# Mutating a nanobody against a Paramecium BolA-like protein

The starting design was a nanobody (VHH) modelled against a BolA-like protein from Paramecium, with its CDR3 along a target strand and its CDR2 against a helix. Every structure and binding outcome here was computed rather than measured in an experiment.

Target sequence: MNQIKYSFCKVRNLLLQKLTQDFTPEHLSIINESNLHSVPKGSETHFKITIVSNEFENKSHILRHRSIYQSIDNLKNDYKIHAIQITAKTSNEWQKSTEVNPTPSCRGGSKVKSS

Starting nanobody: QVQLVESGGGLVQAGDSLRLSCAASGRTDSIQLVAWFRQAPGKEREFVAAILLVVDYTYYADSVRGRFTISKDNAKNTVNLRMNSLKSEDTAIYYCAADTDSDSVNIINPGGYDYWGQGTQVTVSS

Here is the predicted structure of the unmutated complex.
Amino acid sequence: MNQIKYSFCKVRNLLLQKLTQDFTPEHLSIINESNLHSVPKGSETHFKITIVSNEFENKSHILRHRSIYQSIDNLKNDYKIHAIQITAKTSNEWQKSTEVNPTPSCRGGSKVKSS
Amino acid sequence: QVQLVESGGGLVQAGDSLRLSCAASGRTDSIQLVAWFRQAPGKEREFVAAILLVVDYTYYADSVRGRFTISKDNAKNTVNLRMNSLKSEDTAIYYCAADTDSDSVNIINPGGYDYWGQGTQVTVSS
């Protein structure tokens, strides 16, 4: 019953699965920004990811980004993901600031802001 | 567009098991995430367990991990919560909640869920 969604968002859903498995996030946003670049319509090559997890406690932003790239490295290579913009926060940091880059969302702006 | 109805609550003794069901109707193919929350008298609604339907991944609050199991039954359009080794602290109204398609998921906060059932009472006597 969800075939239409999967066919339009295959890479996004694979990223969702992998990041939820590896980080048990309390909040995860994955926005396909490919339409902002010179790529074919329907491409899944540019993503903006916001991930909130207590797995990031006591880790620098560099270490958080490294662990996220290690988690998704096979997907990035297998599906030719060109660019990923990452915001990685702990639960406490997210409660203090839920703003990332202000991007008009075509699919989910109402859920970016938690609590 | 989505209606949720919980069932299976009741009075049980500590150590017993109980199974809750959340029946979904309406636009059920749009549901991405289903969760159980509970609210004891005088307390805030708290997260219990969730299932991310598209990938069959489950989440549990620390207080219930190892005792509770969330699962789906696609044939019946239900999400079930099997509660083993019940404690008096598990006494609460249990709510089923659903989140429909979006670019994000917010698993543990009630504000991340658009649809809610009426609740079913679970009472655990010592």

Numbering runs sequentially along each chain, not by an antibody scheme. In CDR3, D103, V105 and I107 made backbone-to-backbone hydrogen bonds with the target's I30, L28 and E26, much like an extra strand. In CDR2, L52, V55 and Y57 covered the target's L16, Q17, T20 and Q21. The binder's D99 and D101 formed salt bridges with target K111 and K5.

## Trial 1: Position 55

The first mutation was V to H at position 55, where valine rested against the target's Q17. Predicted binding was weaker, and the starting design stayed. The variant could not be placed with confidence, so any explanation is tentative, but a polar ring may suit this helix surface less than a compact aliphatic group.

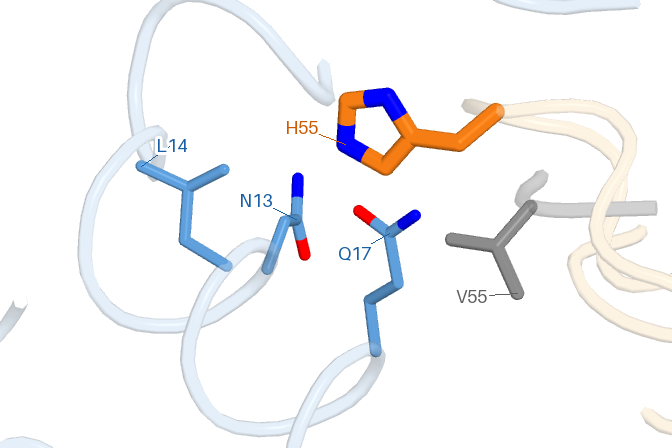
V to H at position 55 near target N13, L14 and Q17, with the old side chain gray, the new one orange and target residues blue. Here and below, any dashes link polar atoms that lie close in one sampled model; the description keeps to bonds found in a majority of the models.

## Trial 2: Position 112

G to A at position 112 changed a CDR3 residue that only grazed the target's K111. The modelled interaction got much stronger, making this the best design so far.

The alanine had no lasting target contact, but the pose moved. The binder's Y57 gained hydrogen bonds to the backbone of target T24 and P25, and its Y59 met P25. Its Q32 lost a hydrogen bond to target R12, and its S104 eased off target S29. Alanine restricts the backbone more than glycine, so it may have helped indirectly by steadying the loop.

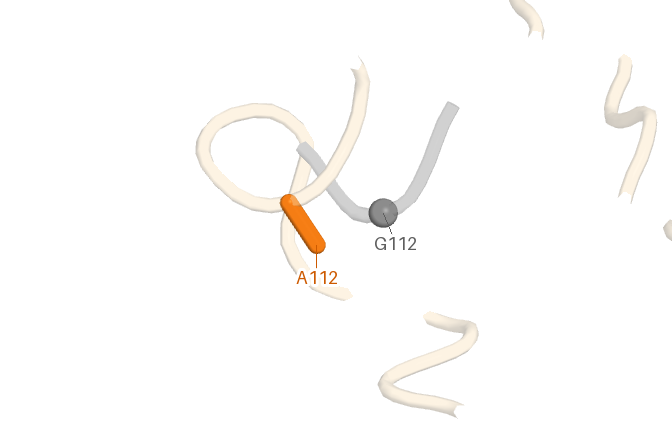
G to A at position 112, with no target residue close enough to draw.

## Trial 3: Positions 101 and 104

This trial paired D to E at position 101 with S to W at position 104. By now the aspartate had no stable target contact, while the serine brushed target H27, L28 and S29. Predicted affinity decreased, and both mutations were dropped.

E101 also found no partner. W104 reached the target's S29, T50 and W94 in a shifted pose. Its bulk may have displaced the loop, though the two effects could not be separated.

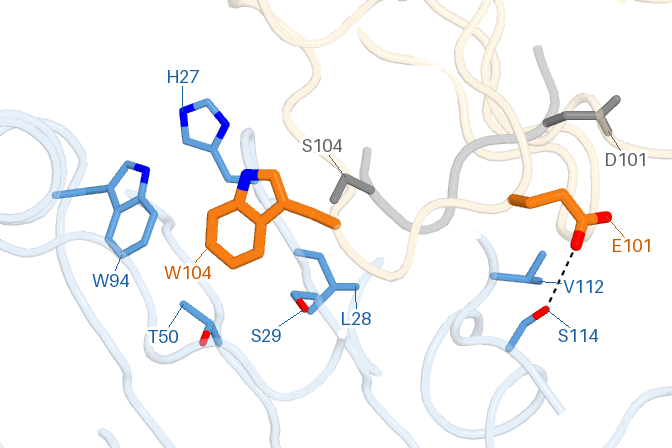
S to W at position 104 and D to E at position 101, with target residues including H27, S29, T50 and W94.

## Trial 4: Position 55

Next came V to I at position 55, where valine now touched target L16 and Q17. Predicted binding was essentially unchanged, so valine stayed. Isoleucine kept both contacts and added target T20, while the binder's L53 reached target M1. The extra carbon apparently fitted without adding much.

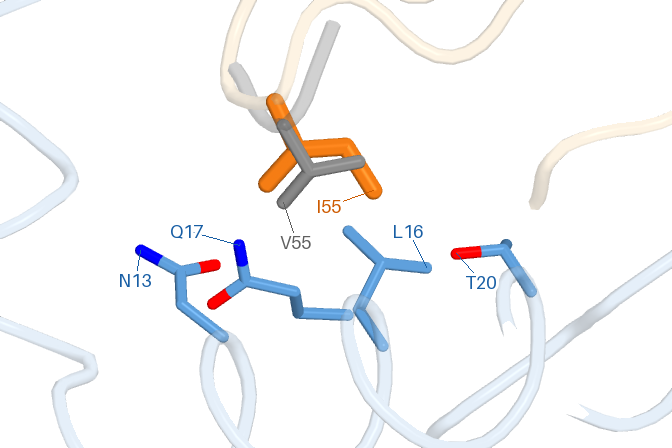
V to I at position 55 beside target N13, L16, Q17 and T20.

## Trial 5: Positions 104 and 106

S to G at position 104 came with N to L at position 106. The serine lightly touched target H27 through S29, and the asparagine lay against H27. By the model, this variant was far less likely to bind, and it was discarded.

No reliable pose emerged. Glycine might have loosened the strand pairing, or leucine might have been a poor neighbor for the histidine.

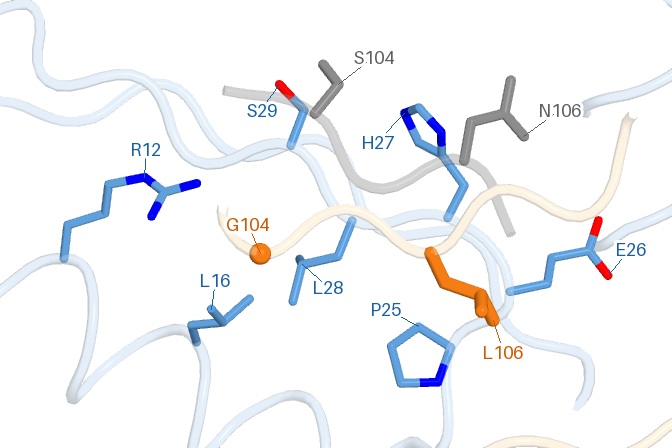
S to G at position 104 and N to L at position 106, overlaid on the earlier pose near target H27, L28 and S29.

## Trial 6: Position 108

The mutation was I to Y at position 108, whose isoleucine leaned on the target's E26. The modelled interaction became much weaker, and isoleucine was retained.

Tyrosine only skimmed target P25 and E26. The binder shifted, and although its V105 reached target R12, its backbone pairing with target I30 and L28 was lost. In this background, the larger ring seemed incompatible with the strand arrangement.

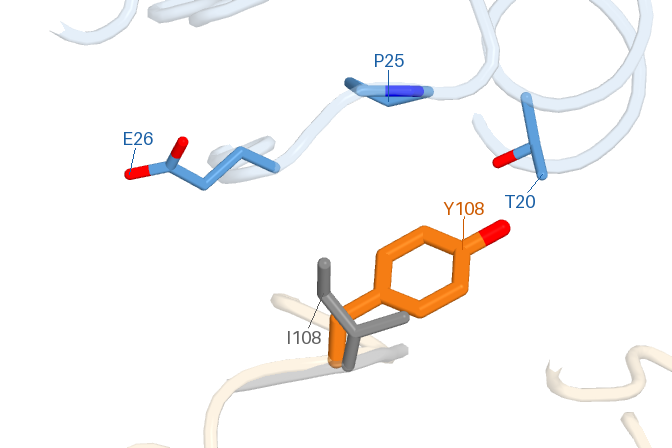
I to Y at position 108 near target T20, P25 and E26, with the old binder overlaid on the new pose.

## Trial 7: Positions 55 and 105

V to I at position 55 was combined with V to F at position 105. The first valine touched target L16 and Q17, and the second paired its backbone with target L28. Predicted affinity increased, and this became the best design so far.

F105 kept that pairing, added a backbone hydrogen bond to target H27, and nestled against T20 and P25 through L28. I55 touched target L16 and T20. Since isoleucine alone had been neutral, phenylalanine was the likelier contributor, its broad ring filling the space between helix and strand.

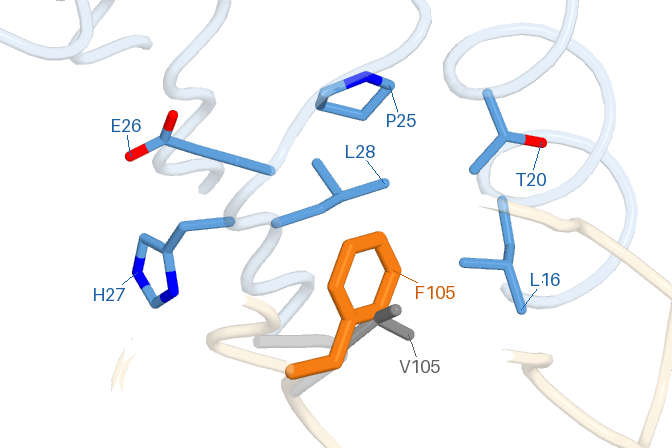
V to F at position 105 among target L16, T20 and P25 through L28.

## Trial 8: Positions 52 and 105

Here the mutations were L to H at position 52 and F to I at position 105. Leucine touched target L16, and phenylalanine spanned T20 and P25 through L28. Predicted binding was much weaker, and neither was kept.

H52 still met target L16. I105 preserved the backbone bonds but packed against L28 alone, and in the altered pose the binder's Y57 lost its bond to the target's T24 backbone. Reduced packing was a plausible cause, as was putting a polar ring against a leucine.

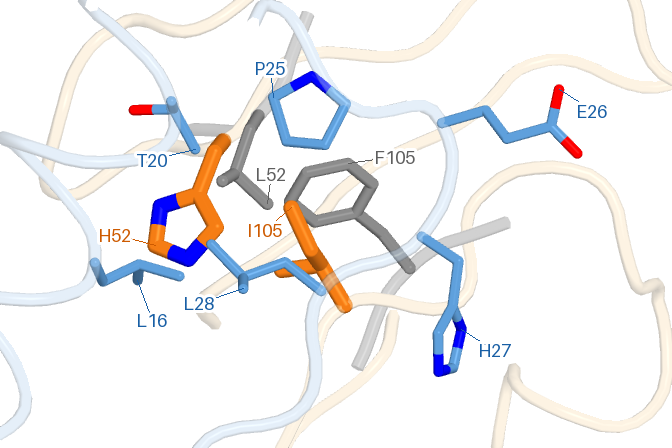
L to H at position 52 and F to I at position 105, with target L16, T20 and P25 through L28.

## Trial 9: Position 105

F to L at position 105 was tried alone, replacing the ring that lay against target T20 and P25 through L28. Predicted affinity fell sharply, so phenylalanine stayed.

Leucine held the backbone bonds to target H27 and L28 but lost the packing. The pose moved, again breaking the bond from binder Y57 to target T24. This isolated change suggested that the site needed the ring's size and shape as well as hydrophobicity.

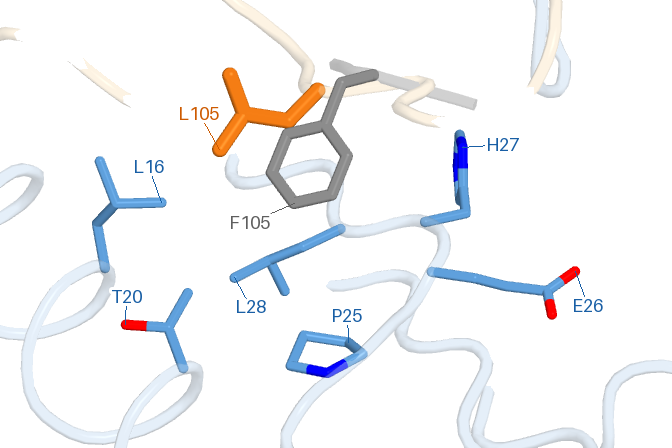
F to L at position 105 near target L16, T20 and P25 through L28.

## Trial 10: Positions 105 and 108

F to L at position 105 was joined by I to V at position 108. The original residues covered the target's T20 and P25 through L28, and its E26, respectively. The modelled interaction got far weaker, and the pair was set aside.

L105 touched target L16 and stayed paired with L28, while V108 still met E26. The binder shifted, and its Y57 lost the target T24 bond. Removing the ring could account for this, given trial 9.

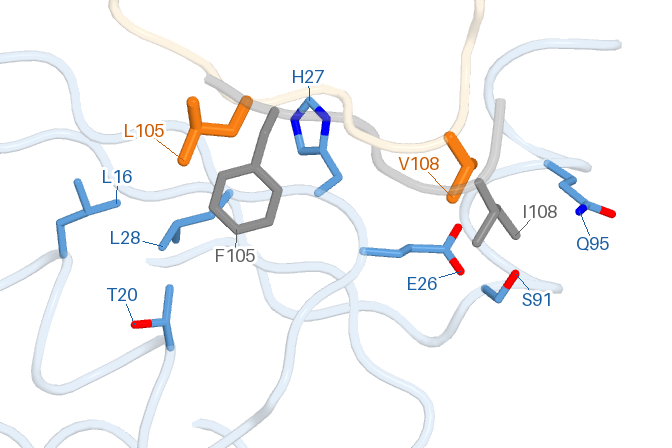
F to L at position 105 and I to V at position 108, with target residues including L16, T20, E26 and L28.

## Trial 11: Positions 59 and 105

Y to F at position 59 accompanied F to N at position 105. The tyrosine rested on target P25 and E26, both also touched by the phenylalanine. The variant was much less likely to bind, by the model, and was not carried forward.

Its placement was uncertain. A small polar amide was probably a poor substitute for the ring at 105, and the cost of losing the tyrosine hydroxyl remained unknown.

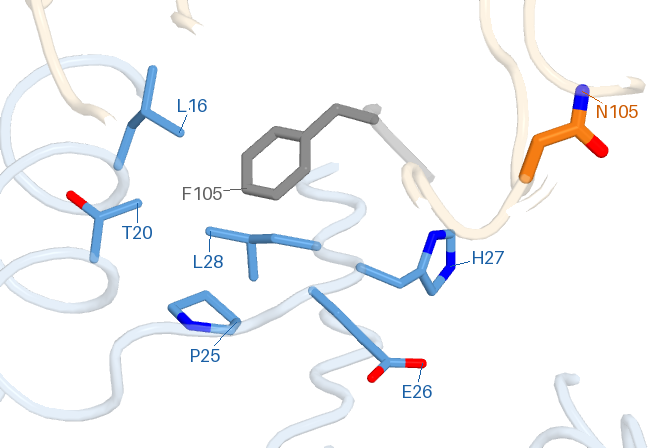
F to N at position 105, overlaid on the earlier pose near target L16, T20 and P25 through L28.

## Trial 12: Position 106

N to S at position 106 shortened the side chain lying against target H27. Predicted affinity held about level, and asparagine remained. Serine hydrogen-bonded to H27, apparently trading packing for a polar contact of similar value.

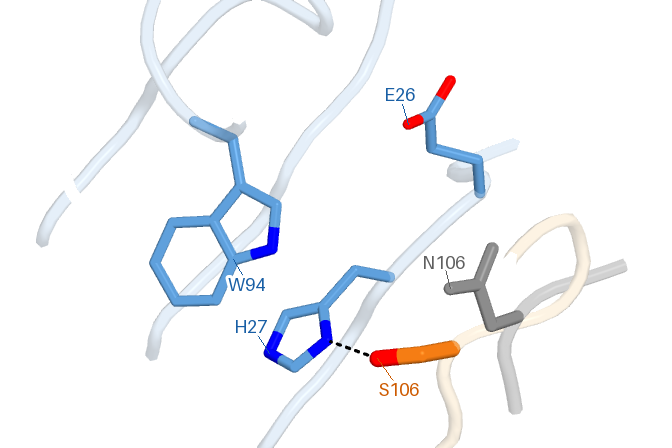
N to S at position 106 with target E26, H27 and W94.

## Trial 13: Positions 32 and 104

This trial made Q to Y at position 32, in CDR1, and S to D at position 104. Glutamine hardly reached target K5, and serine sat against target S29. Predicted binding weakened greatly, so both were dropped.

Y32 met target Y6, D104 hydrogen-bonded to target H27 while still touching S29, and the binder's D103 gained a salt bridge with target R12. However, the pose changed and binder Y57 lost its bonds to the T24 and P25 backbone, which may have outweighed those additions.

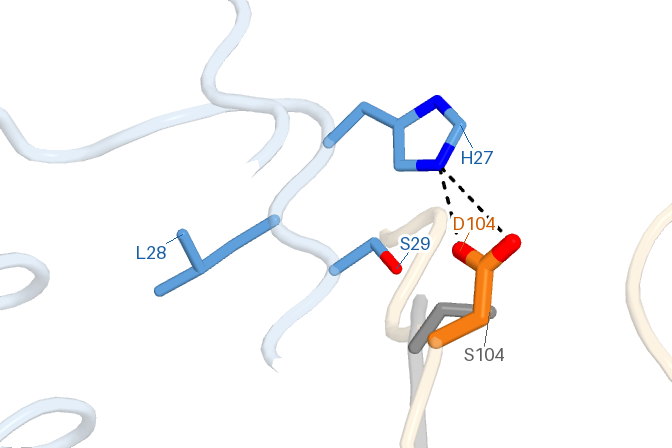
S to D at position 104 beside target H27, L28 and S29.

## Trial 14: Positions 106 and 108

N to S at position 106 was paired with I to Y at position 108, replacing residues that touched target H27 and E26, respectively. The modelled interaction got stronger, giving a new best design so far.

S106 hydrogen-bonded to H27, and Y108 lay against E26. The binder's Y57 exchanged its bond to the target's T24 backbone for another with that residue, while Y59 gained packing on T24 and a bond to the P25 backbone. Binder L52 and I55 left target L16.

Serine alone had been neutral, and tyrosine had hurt in trial 6. Perhaps F105 now anchored the loop, or the smaller serine made room, but the contacts did not settle this.

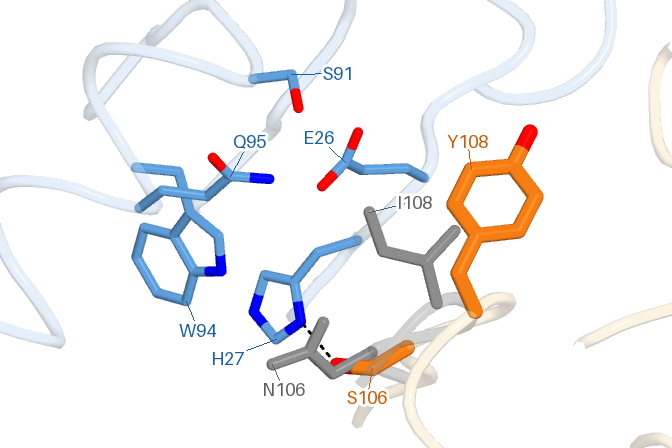
N to S at position 106 and I to Y at position 108, with target E26, H27, S91, W94 and Q95.

## Trial 15: Positions 54 and 106

V to W at position 54 came with S to R at position 106. Valine had no persistent target contact, and serine hydrogen-bonded to target H27. Predicted affinity decreased, and neither mutation was adopted.

W54 covered target Y6, N13, L16 and Q17, and binder D103 formed a salt bridge with target R12. R106 touched H27 without the hydrogen bond. Losing that bond or accommodating two large side chains may have cost more than the added contacts supplied.

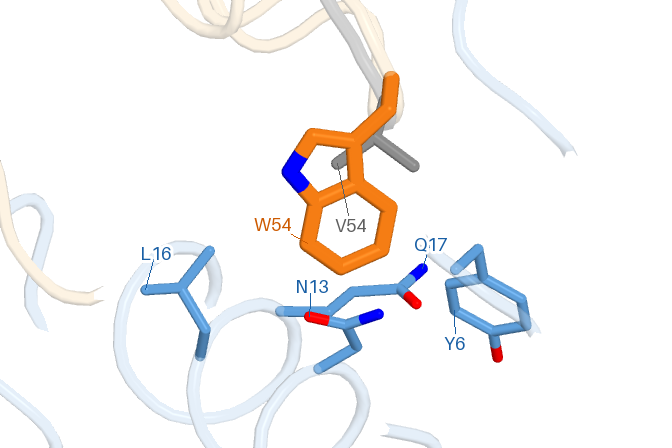
V to W at position 54 near target Y6, N13, L16 and Q17.

## Trial 16: Positions 31 and 55

I to N at position 31 was combined with I to Y at position 55. The former had no regular target contact, while the latter touched target Q17 and T20. Predicted binding was far weaker, and both isoleucines stayed.

N31 remained unengaged, and Y55 met target L16 and Q17 rather than T20. The pose shifted, with binder D103 forming a salt bridge to target R12. As with histidine, a ring at 55 may have fitted poorly, though an indirect effect of N31 was possible.

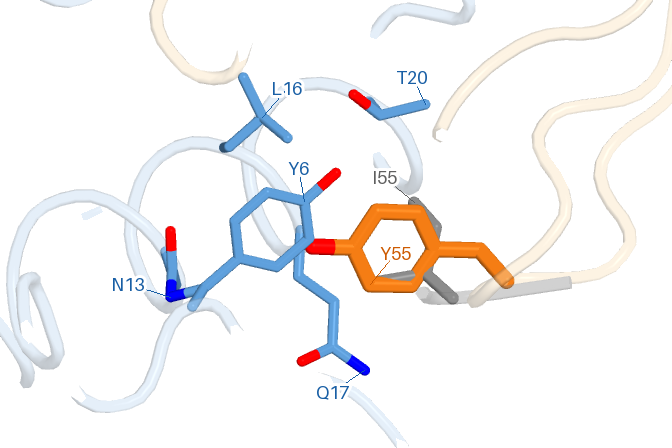
I to Y at position 55 near target Y6, N13, L16, Q17 and T20.

## The resulting design

The best design overall came from trial 14 and carried I55, F105, S106, Y108 and A112. Its interface was modelled with confidence, and its predicted binding was much stronger than at the start.

Final nanobody: QVQLVESGGGLVQAGDSLRLSCAASGRTDSIQLVAWFRQAPGKEREFVAAILLVIDYTYYADSVRGRFTISKDNAKNTVNLRMNSLKSEDTAIYYCAADTDSDSFSIYNPGAYDYWGQGTQVTVSS

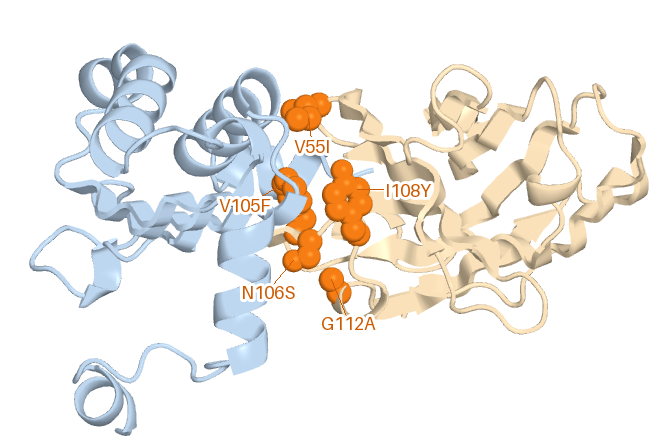
The whole final complex, with the target pale blue, the binder pale orange and the side chains that differ from the start as orange spheres.

## What the predictions favor

The predictions favor a CDR3 whose positions 103, 105 and 107 pair with the target's I30, L28 and E26 backbone. Phenylalanine at 105, against target L16, P25 and L28, is the clearest side-chain preference. Small polar residues suit 104 and 106, beside target S29 and H27, and alanine is preferred to glycine at 112. Tyrosine at 108, against target E26, was favored only alongside I55, F105 and S106.

In CDR2, the models favor valine or isoleucine at 55, facing the target helix. The tyrosines at 57 and 59 supply packing and hydrogen bonds around target T24 and P25.

They argue against shrinking 105, placing a ring at 55, or disturbing the strand pairing and the bonds from Y57. Extra contacts alone are a poor guide, since tryptophans at 54 and 104 and a salt bridge to target R12 all appeared in variants with weaker predicted binding.